Student: Which surface of the target, a DUF1694 domain-containing protein from Bacillota, does this 67-residue minibinder cover?

The target is: MEKDVEQLIVKSFFEKQFQDRVLHELFSPEKRHHALNRLCHQYTKLLREKYMVEIPPPNSDPTDIYELLKRNGAEKMCYSLSYNVDIDGKKLPLHEALEHAVGFGMPSIIFCIPGQLAYFEAEQGFGSPPRFLLKRPKLEL

The starting binder is: MMTDEEELKELQQWLKQQQDLLRRLQKRMKRNPHGSSRRRKKNKKLKEIIRIYIRKTIAEIEAIERR

This is the structural model for those sequences.
Amino acid sequence: MEKDVEQLIVKSFFEKQFQDRVLHELFSPEKRHHALNRLCHQYTKLLREKYMVEIPPPNSDPTDIYELLKRNGAEKMCYSLSYNVDIDGKKLPLHEALEHAVGFGMPSIIFCIPGQLAYFEAEQGFGSPPRFLLKRPKLEL
Amino acid sequence: MMTDEEELKELQQWLKQQQDLLRRLQKRMKRNPHGSSRRRKKNKKLKEIIRIYIRKTIAEIEAIERR
């Protein structure tokens, strides 16, 4: 787990009123799952809507998401904040992170460019899960 | 600062959501067994993780109720 990276994710993409609680939960091993649960059904008020860009179909294949992120400037490595314990809290290759995260059924944030770009997949309910780029201009931090 | 009552209500809401998700996932896995090997592995992993979260949530609820 890299606390500086997770702090940057939360400060970049989360609404200010939730940042302190989310960071406390993420950094507490016994409460980390609370933060991840908030992404499941509460992401519309938890994440800053103005930085969310919905990804239209075709969007269900990890390769499609990888190519989209590369077009948006993503490099080889990323950081994962995920309900999937196999990738949560890890710096890992982007393609590997997406193989685990895309279509998993529960939320992930795949942080591709510090402070600027992430992939977010919400919980799958009925049908395909909502999928977003989280994008900021690089000068707004 | 959250009261025990507020924390318990939030945990109970999450438990219900987790149990509903598990039920829907199990029904989907039973009805569509011919999915790709990759899809089946993801569904199995997801089921395992949801069960872990349910156990944690139940334990947290029980801890509050003993106070």

Tutor: Its two helices cover a helical stretch carrying target H33, H34, N37, R38 and H41, and loops bearing target Y83, V85, F104 and M106. All structures and binding outcomes here come from computation, not measurement. Each round makes substitutions in the incumbent, the best design so far, and is judged against it.

Student: Do W14F, K56Q and E60H together favour or disfavour binding?

Tutor: They strongly disfavour predicted binding. Binder W14 lies against target H34, N37 and R38, while binder K56 touches target H33 and binder E60 hydrogen-bonds to both histidines. The smaller ring and altered polar groups may loosen this patch, but the variant has no reliable placement to inspect.

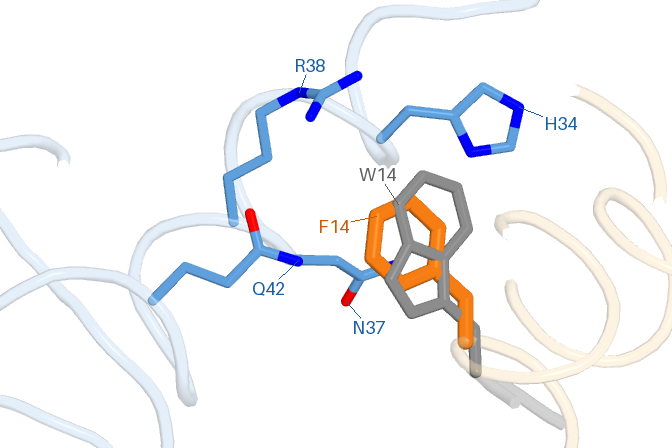
W14F, with the old side chain gray, the new one orange, and target H34, N37, R38 and Q42 blue. Only one of the repeated predictions is pictured each time, with dashes for its possible hydrogen bonds; some don't hold up in repeat predictions, and the text doesn't count them.

Student: Does R39I with K56L and R66A represent an improvement?

Tutor: No, a predicted regression, with no dependable bound structure. Binder R39 hydrogen-bonds to the backbone of target G103, which an isoleucine side chain cannot do. That may matter more than replacing binder R66, which has no lasting contact, though K56L also changes a neighbour of target H33.

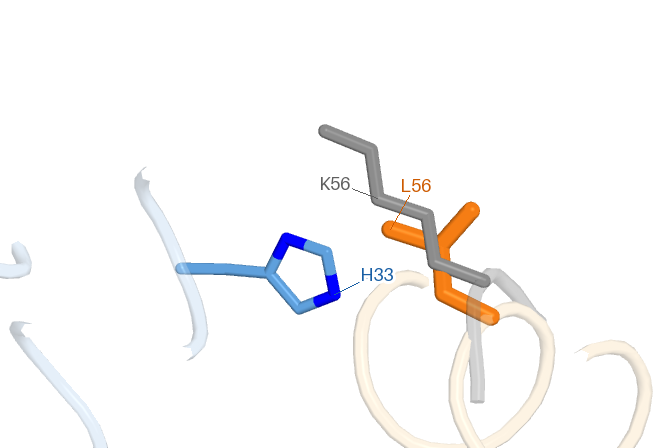
K56L beside target H33.

Student: Is Y53L with K56L and E60M an upgrade or a downgrade?

Tutor: A large downgrade in the model, which cannot place the variant with confidence. Binder Y53 rests against target H33, N37 and Y83. Leucine lacks its broad ring, and methionine cannot reproduce the hydrogen bonds of binder E60, so hydrophobicity alone seems insufficient here.

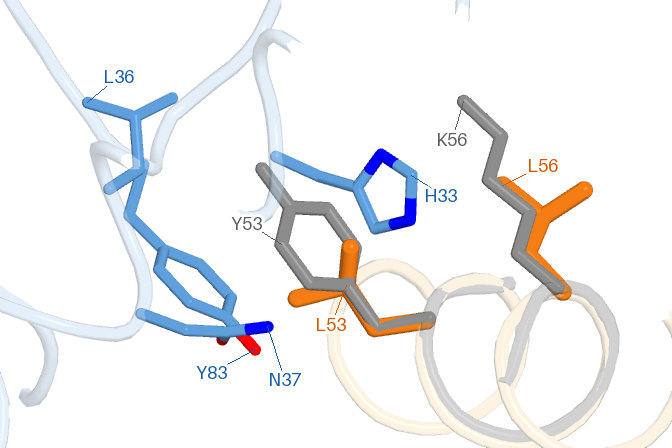
Y53L and K56L overlaid on the incumbent's pose, near target H33, L36, N37 and Y83.

Student: If I dropped the variant with W14Q, R24N and Y53M, would I miss a better binder?

Tutor: No, drop it; predicted binding declines sharply. It gives up two aromatic side chains and the salt bridge from binder R24 to target E123. No trustworthy complex emerges, and the three losses cannot be separated.

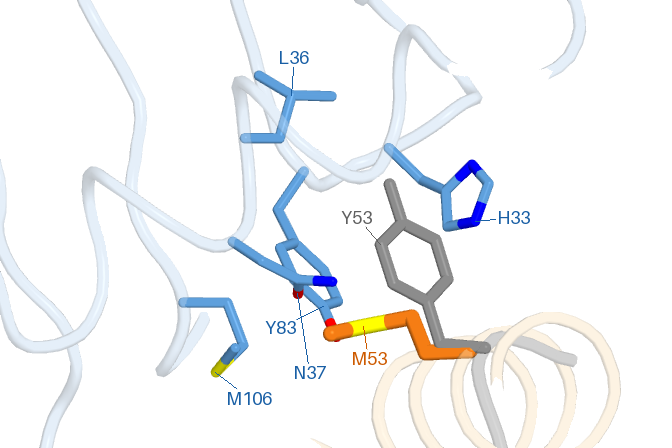
Y53M overlaid on the incumbent's pose, near target H33, L36, N37 and Y83.

Student: Is the L21S variant a stronger binder?

Tutor: Yes, it is predicted to be stronger and becomes the incumbent. On the first helix, leucine's contact with target M106 gives way to a serine hydrogen bond with target E123, suggesting that a small polar group suits this spot beside an acid. Binder I50 now meets target M106, and binder R28 bonds to the backbone of target G125.

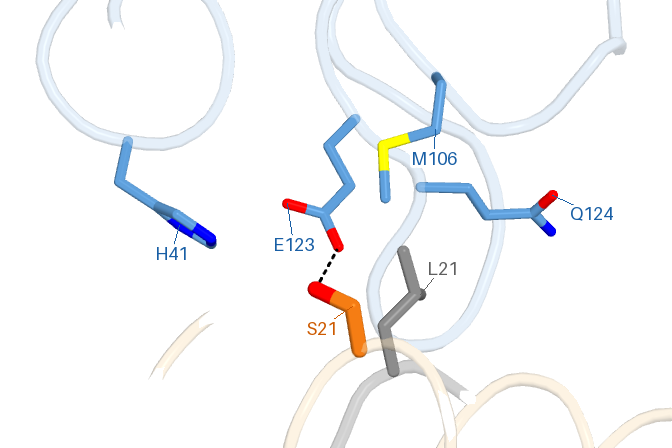
L21S among target H41, M106, E123 and Q124.

Student: True or false: L11F with R28K and Y53Q would outperform the incumbent.

Tutor: False, it is expected to underperform badly, and its placement is uncertain. Binder L11 only grazes target H34, whereas binder R28 engages target Q124 and G125. Losing the tyrosine ring against target H33 and Y83 is a plausible cause, though the other substitutions may contribute.

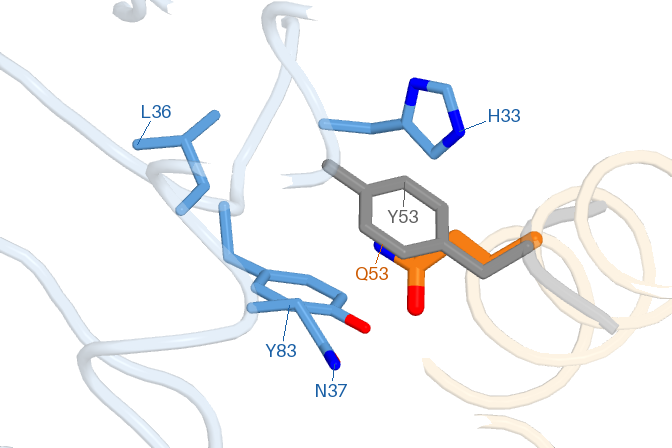
Y53Q overlaid on the incumbent's pose, near target H33, L36, N37 and Y83.

Student: Does I49S favour or disfavour binding?

Tutor: It favours predicted binding and is carried forward. On the second helix, isoleucine touches target Y83, V85 and F104. Serine keeps the first contact and hydrogen-bonds to the backbone of target V85, probably satisfying a polar group that isoleucine can only cover. Binder Q18 also gains a hydrogen bond to target N37, and binder I52 and Y53 reach target V85 and L36 respectively, although the bond to target G125 goes.

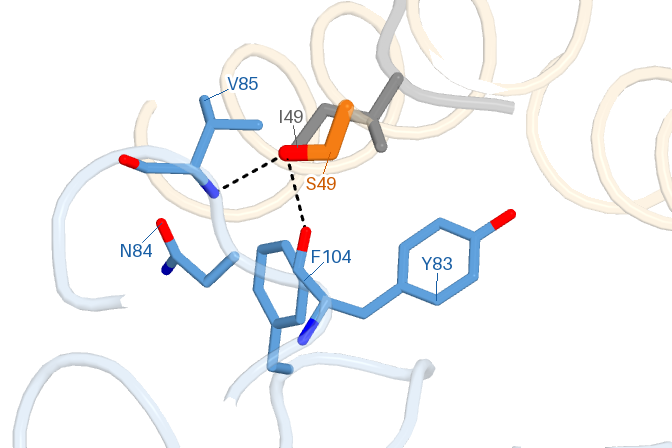
I49S beside target Y83, N84, V85 and F104.

Student: Is Y53F an improvement?

Tutor: No; predicted binding is neither better nor worse, so tyrosine stays. Phenylalanine retains target H33, L36 and Y83 but leaves target N37, and binder L46 slips off target G105. The hydroxyl appears dispensable.

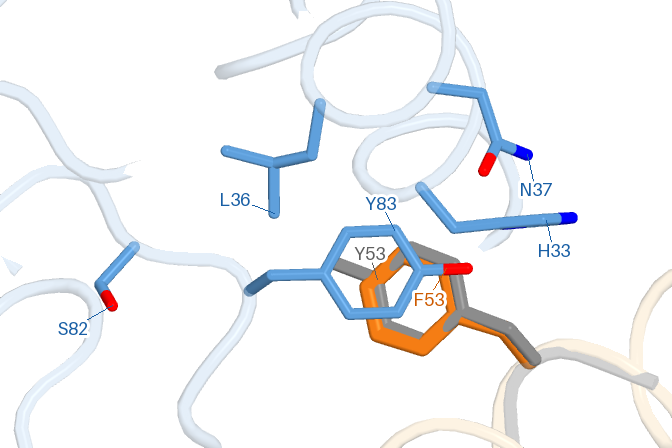
Y53F among target H33, L36, N37, S82 and Y83.

Student: Is L46A with Y53F and E60D an upgrade or a downgrade?

Tutor: A predicted upgrade, and all three enter the incumbent. Alanine keeps target F104 while giving up target G105 and M106, and the shorter aspartate still hydrogen-bonds to target H33 and H34. Binder S21, R28 and S49 gain packing against target M106, Q124 and F104 respectively. Shorter side chains may let the helices settle closer, but no single substitution can take the credit.

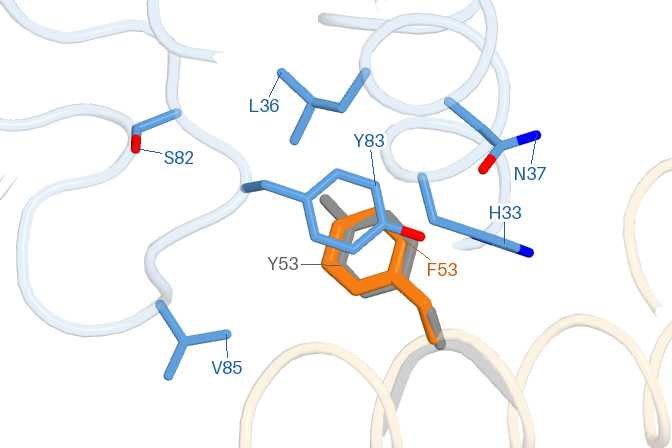
Y53F with target H33, L36, N37, Y83 and V85.

Student: I'm tempted to skip the reversal, F53Y. Would I miss a better binder?

Tutor: No, it is modelled to bind about the same, so phenylalanine stays. Both rings touch target H33, L36 and Y83, again suggesting that the ring does the work.

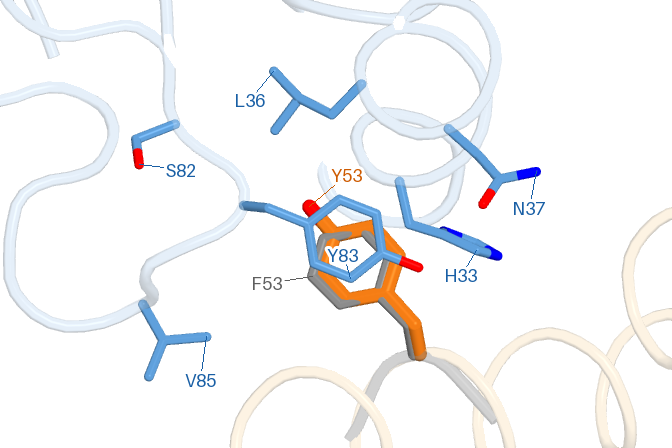
F53Y with target H33, L36, N37, Y83 and V85.

Student: Does K56L alone make a stronger binder?

Tutor: No, it is predicted to bind about as well, and lysine remains. Either side chain leans on target H33, so the contact probably needs carbon surface more than charge. This hints that the earlier setbacks involving K56L owe more to its companions.

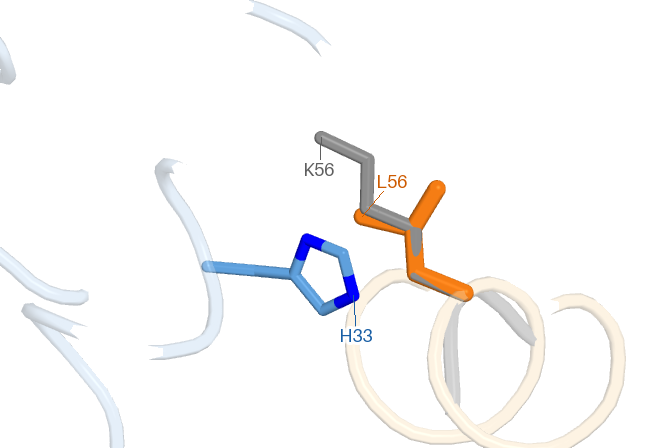
K56L next to target H33.

Student: True or false: A46F with I52S and F53A would beat the incumbent.

Tutor: False, it falls far behind in the prediction, without a credible bound arrangement. Phenylalanine may crowd the space beside target F104, serine offers target V85 less hydrophobic surface, and alanine removes the ring against target H33, L36 and Y83. Any of these could hurt.

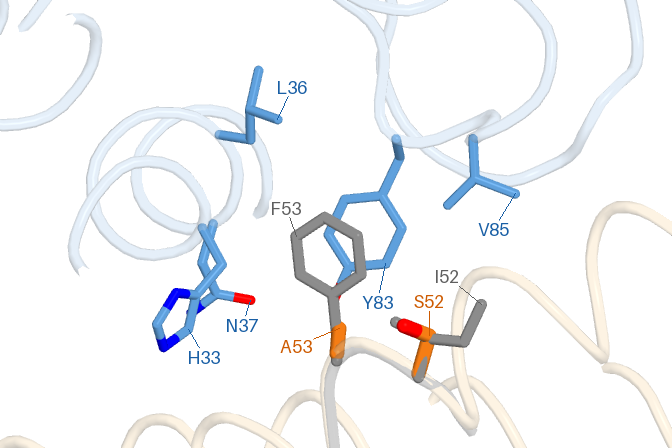
F53A and I52S overlaid on the incumbent's pose, near target H33, L36, Y83 and V85.

Student: How do K42W, I50W and K56T together affect binding?

Tutor: They strongly disfavour it in the model. Binder K42 hydrogen-bonds to the backbone of target E99 and V102; tryptophan loses those bonds and lies against target H100 and F104. Binder W50 spreads beyond target M106 to C40, H41, Y83 and E123, while threonine keeps target H33. Binder S49 also loses a bond to the backbone of target Y83. Extra bulk seems a poor exchange for these hydrogen bonds.

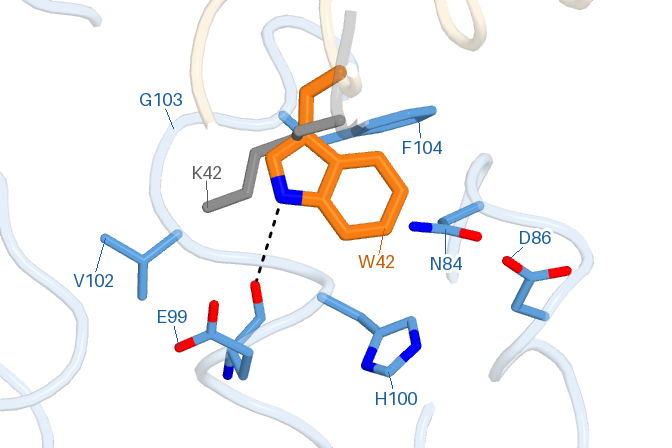
K42W near target E99, H100, V102, G103 and F104.

Student: Does W14F with F53K and T57V improve binding?

Tutor: No, it is a large predicted regression, and the binder's position becomes unreliable. Binder T57 hardly reaches target H33, so suspicion falls on shrinking binder W14 and on putting a charged lysine beside target L36 and Y83.

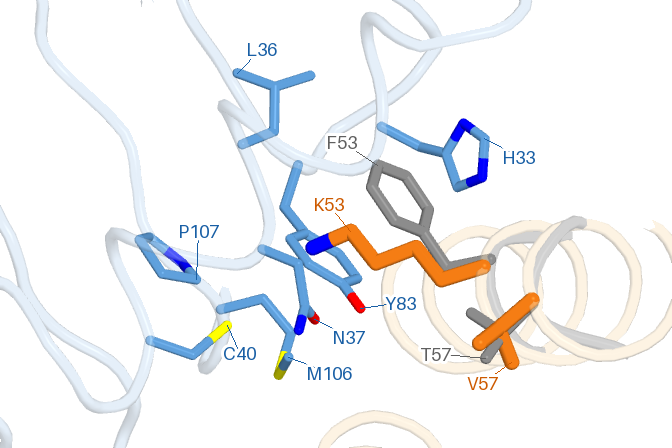
F53K and T57V overlaid on the incumbent's pose, near target H33, L36, N37 and Y83.

Student: Upgrade or downgrade: K45R with F53L and K56F?

Tutor: A steep predicted downgrade. Arginine preserves the salt bridge to target D86, and binder F56 still meets target H33. Leucine, however, misses target L36, and binder S49 loses target F104. This fits a need for a ring at binder position 53, though such modest contact changes do not fully explain the drop.

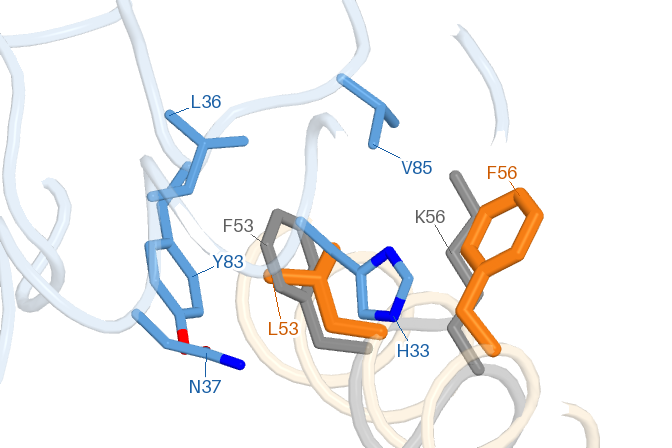
F53L and K56F with target H33, L36, N37, Y83 and V85.

Student: Would dropping E48R mean missing a better binder?

Tutor: No, predicted binding is about the same, and the incumbent stands. Glutamate has no stable target partner, whereas arginine forms a salt bridge with target D86. Binder K45 stops packing against that same aspartate, so one contact may simply replace another.

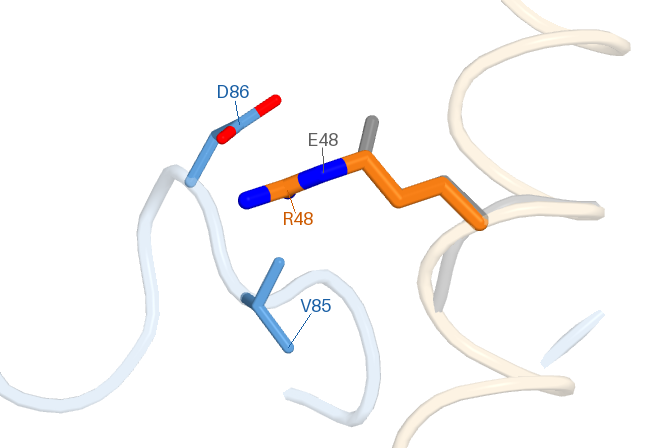
E48R beside target V85 and D86.

Student: Is the T57V variant stronger?

Tutor: No, it is expected to bind about as well and is not adopted. Threonine skims target H33, and the similarly sized valine only brushes target H33 and N37. New hydrogen bonds from binder Q18 to target Y83 and binder R28 to the backbone of target Q124 bring no evident benefit.

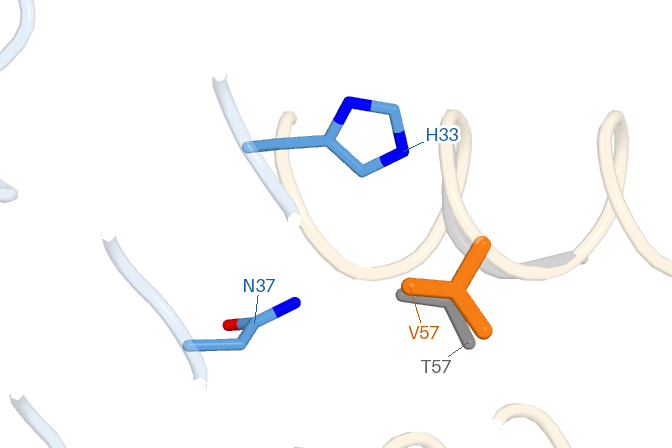
T57V beside target H33 and N37.

Student: True or false: R24Q would outperform the incumbent.

Tutor: False, the two tie in the prediction, and arginine stays. Glutamine loses the salt bridge to target E123 and finds no replacement, so that bridge appears to add little here.

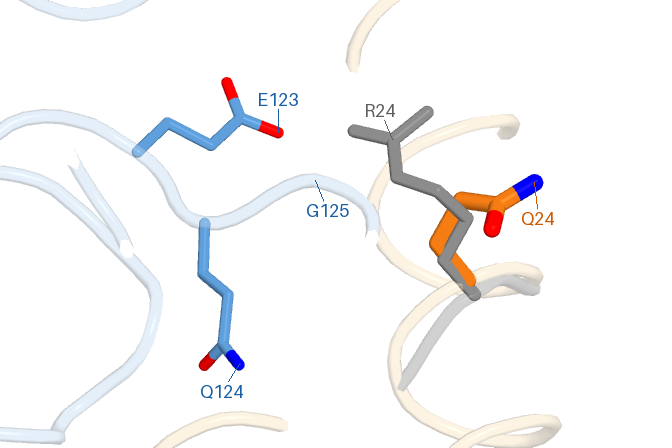
R24Q near target E123, Q124 and G125.

Student: Do Q18D, E48R and T57V together favour or disfavour binding?

Tutor: They favour predicted binding, and all three are kept. Binder Q18 hydrogen-bonds only to target N37, while aspartate bonds to target N37, H41 and Y83, all possible donors to its carboxylate. Arginine again pairs with target D86, and valine remains peripheral. Binder W14 also gains a hydrogen bond to target Q42, and binder L11 settles against target H34. Since E48R and T57V each tie alone, Q18D is a plausible contributor, but it is never tested separately.

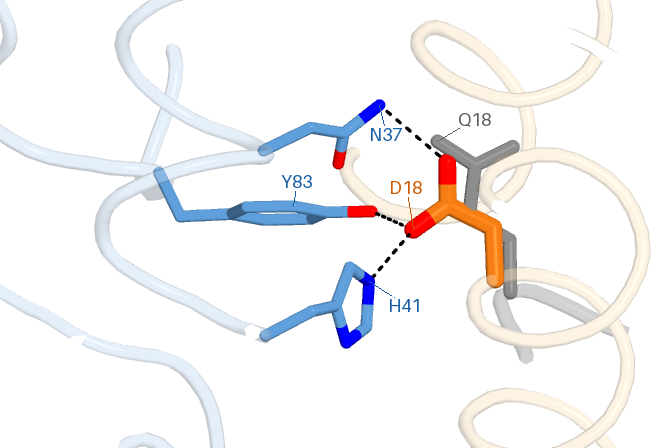
Q18D among target N37, H41 and Y83.

Student: Which design is best overall?

Tutor: The one carrying Q18D, L21S, L46A, E48R, I49S, Y53F, T57V and E60D. It is predicted to bind far better than the start, with a confidently modelled interface.

Its sequence is: MMTDEEELKELQQWLKQDQDSLRRLQKRMKRNPHGSSRRRKKNKKAKRSIRIFIRKVIADIEAIERR

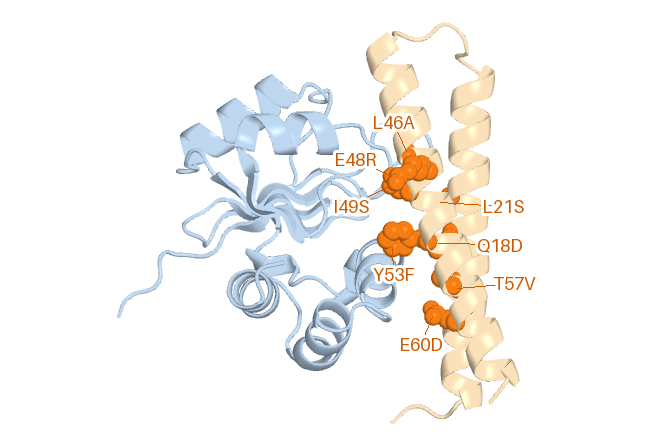
The final complex, with the target pale blue, the binder pale orange and side chains that differ from the start as orange spheres.

Student: What does this target want from a binder?

Tutor: The predictions favour an aromatic ring, phenylalanine or tyrosine, at binder position 53 against target H33, L36 and Y83. They also favour small hydrogen-bonding side chains at binder positions 21 and 49, facing target E123 and the backbone around target V85; each serine helps as a single substitution.

With support only from combined substitutions, they favour binder W14 against target H34, N37 and R38, binder D18 among target N37, H41 and Y83, a small binder residue 46 beside target F104, and an acid at binder position 60 for target H33 and H34. Binder positions 24, 56 and 57 each tolerate the single substitution tried.

They argue against removing the ring at binder position 53 and, more tentatively, against large aromatics at 42, 46 and 50 or giving up the bonds from binder R39 and K42 to the target's backbone.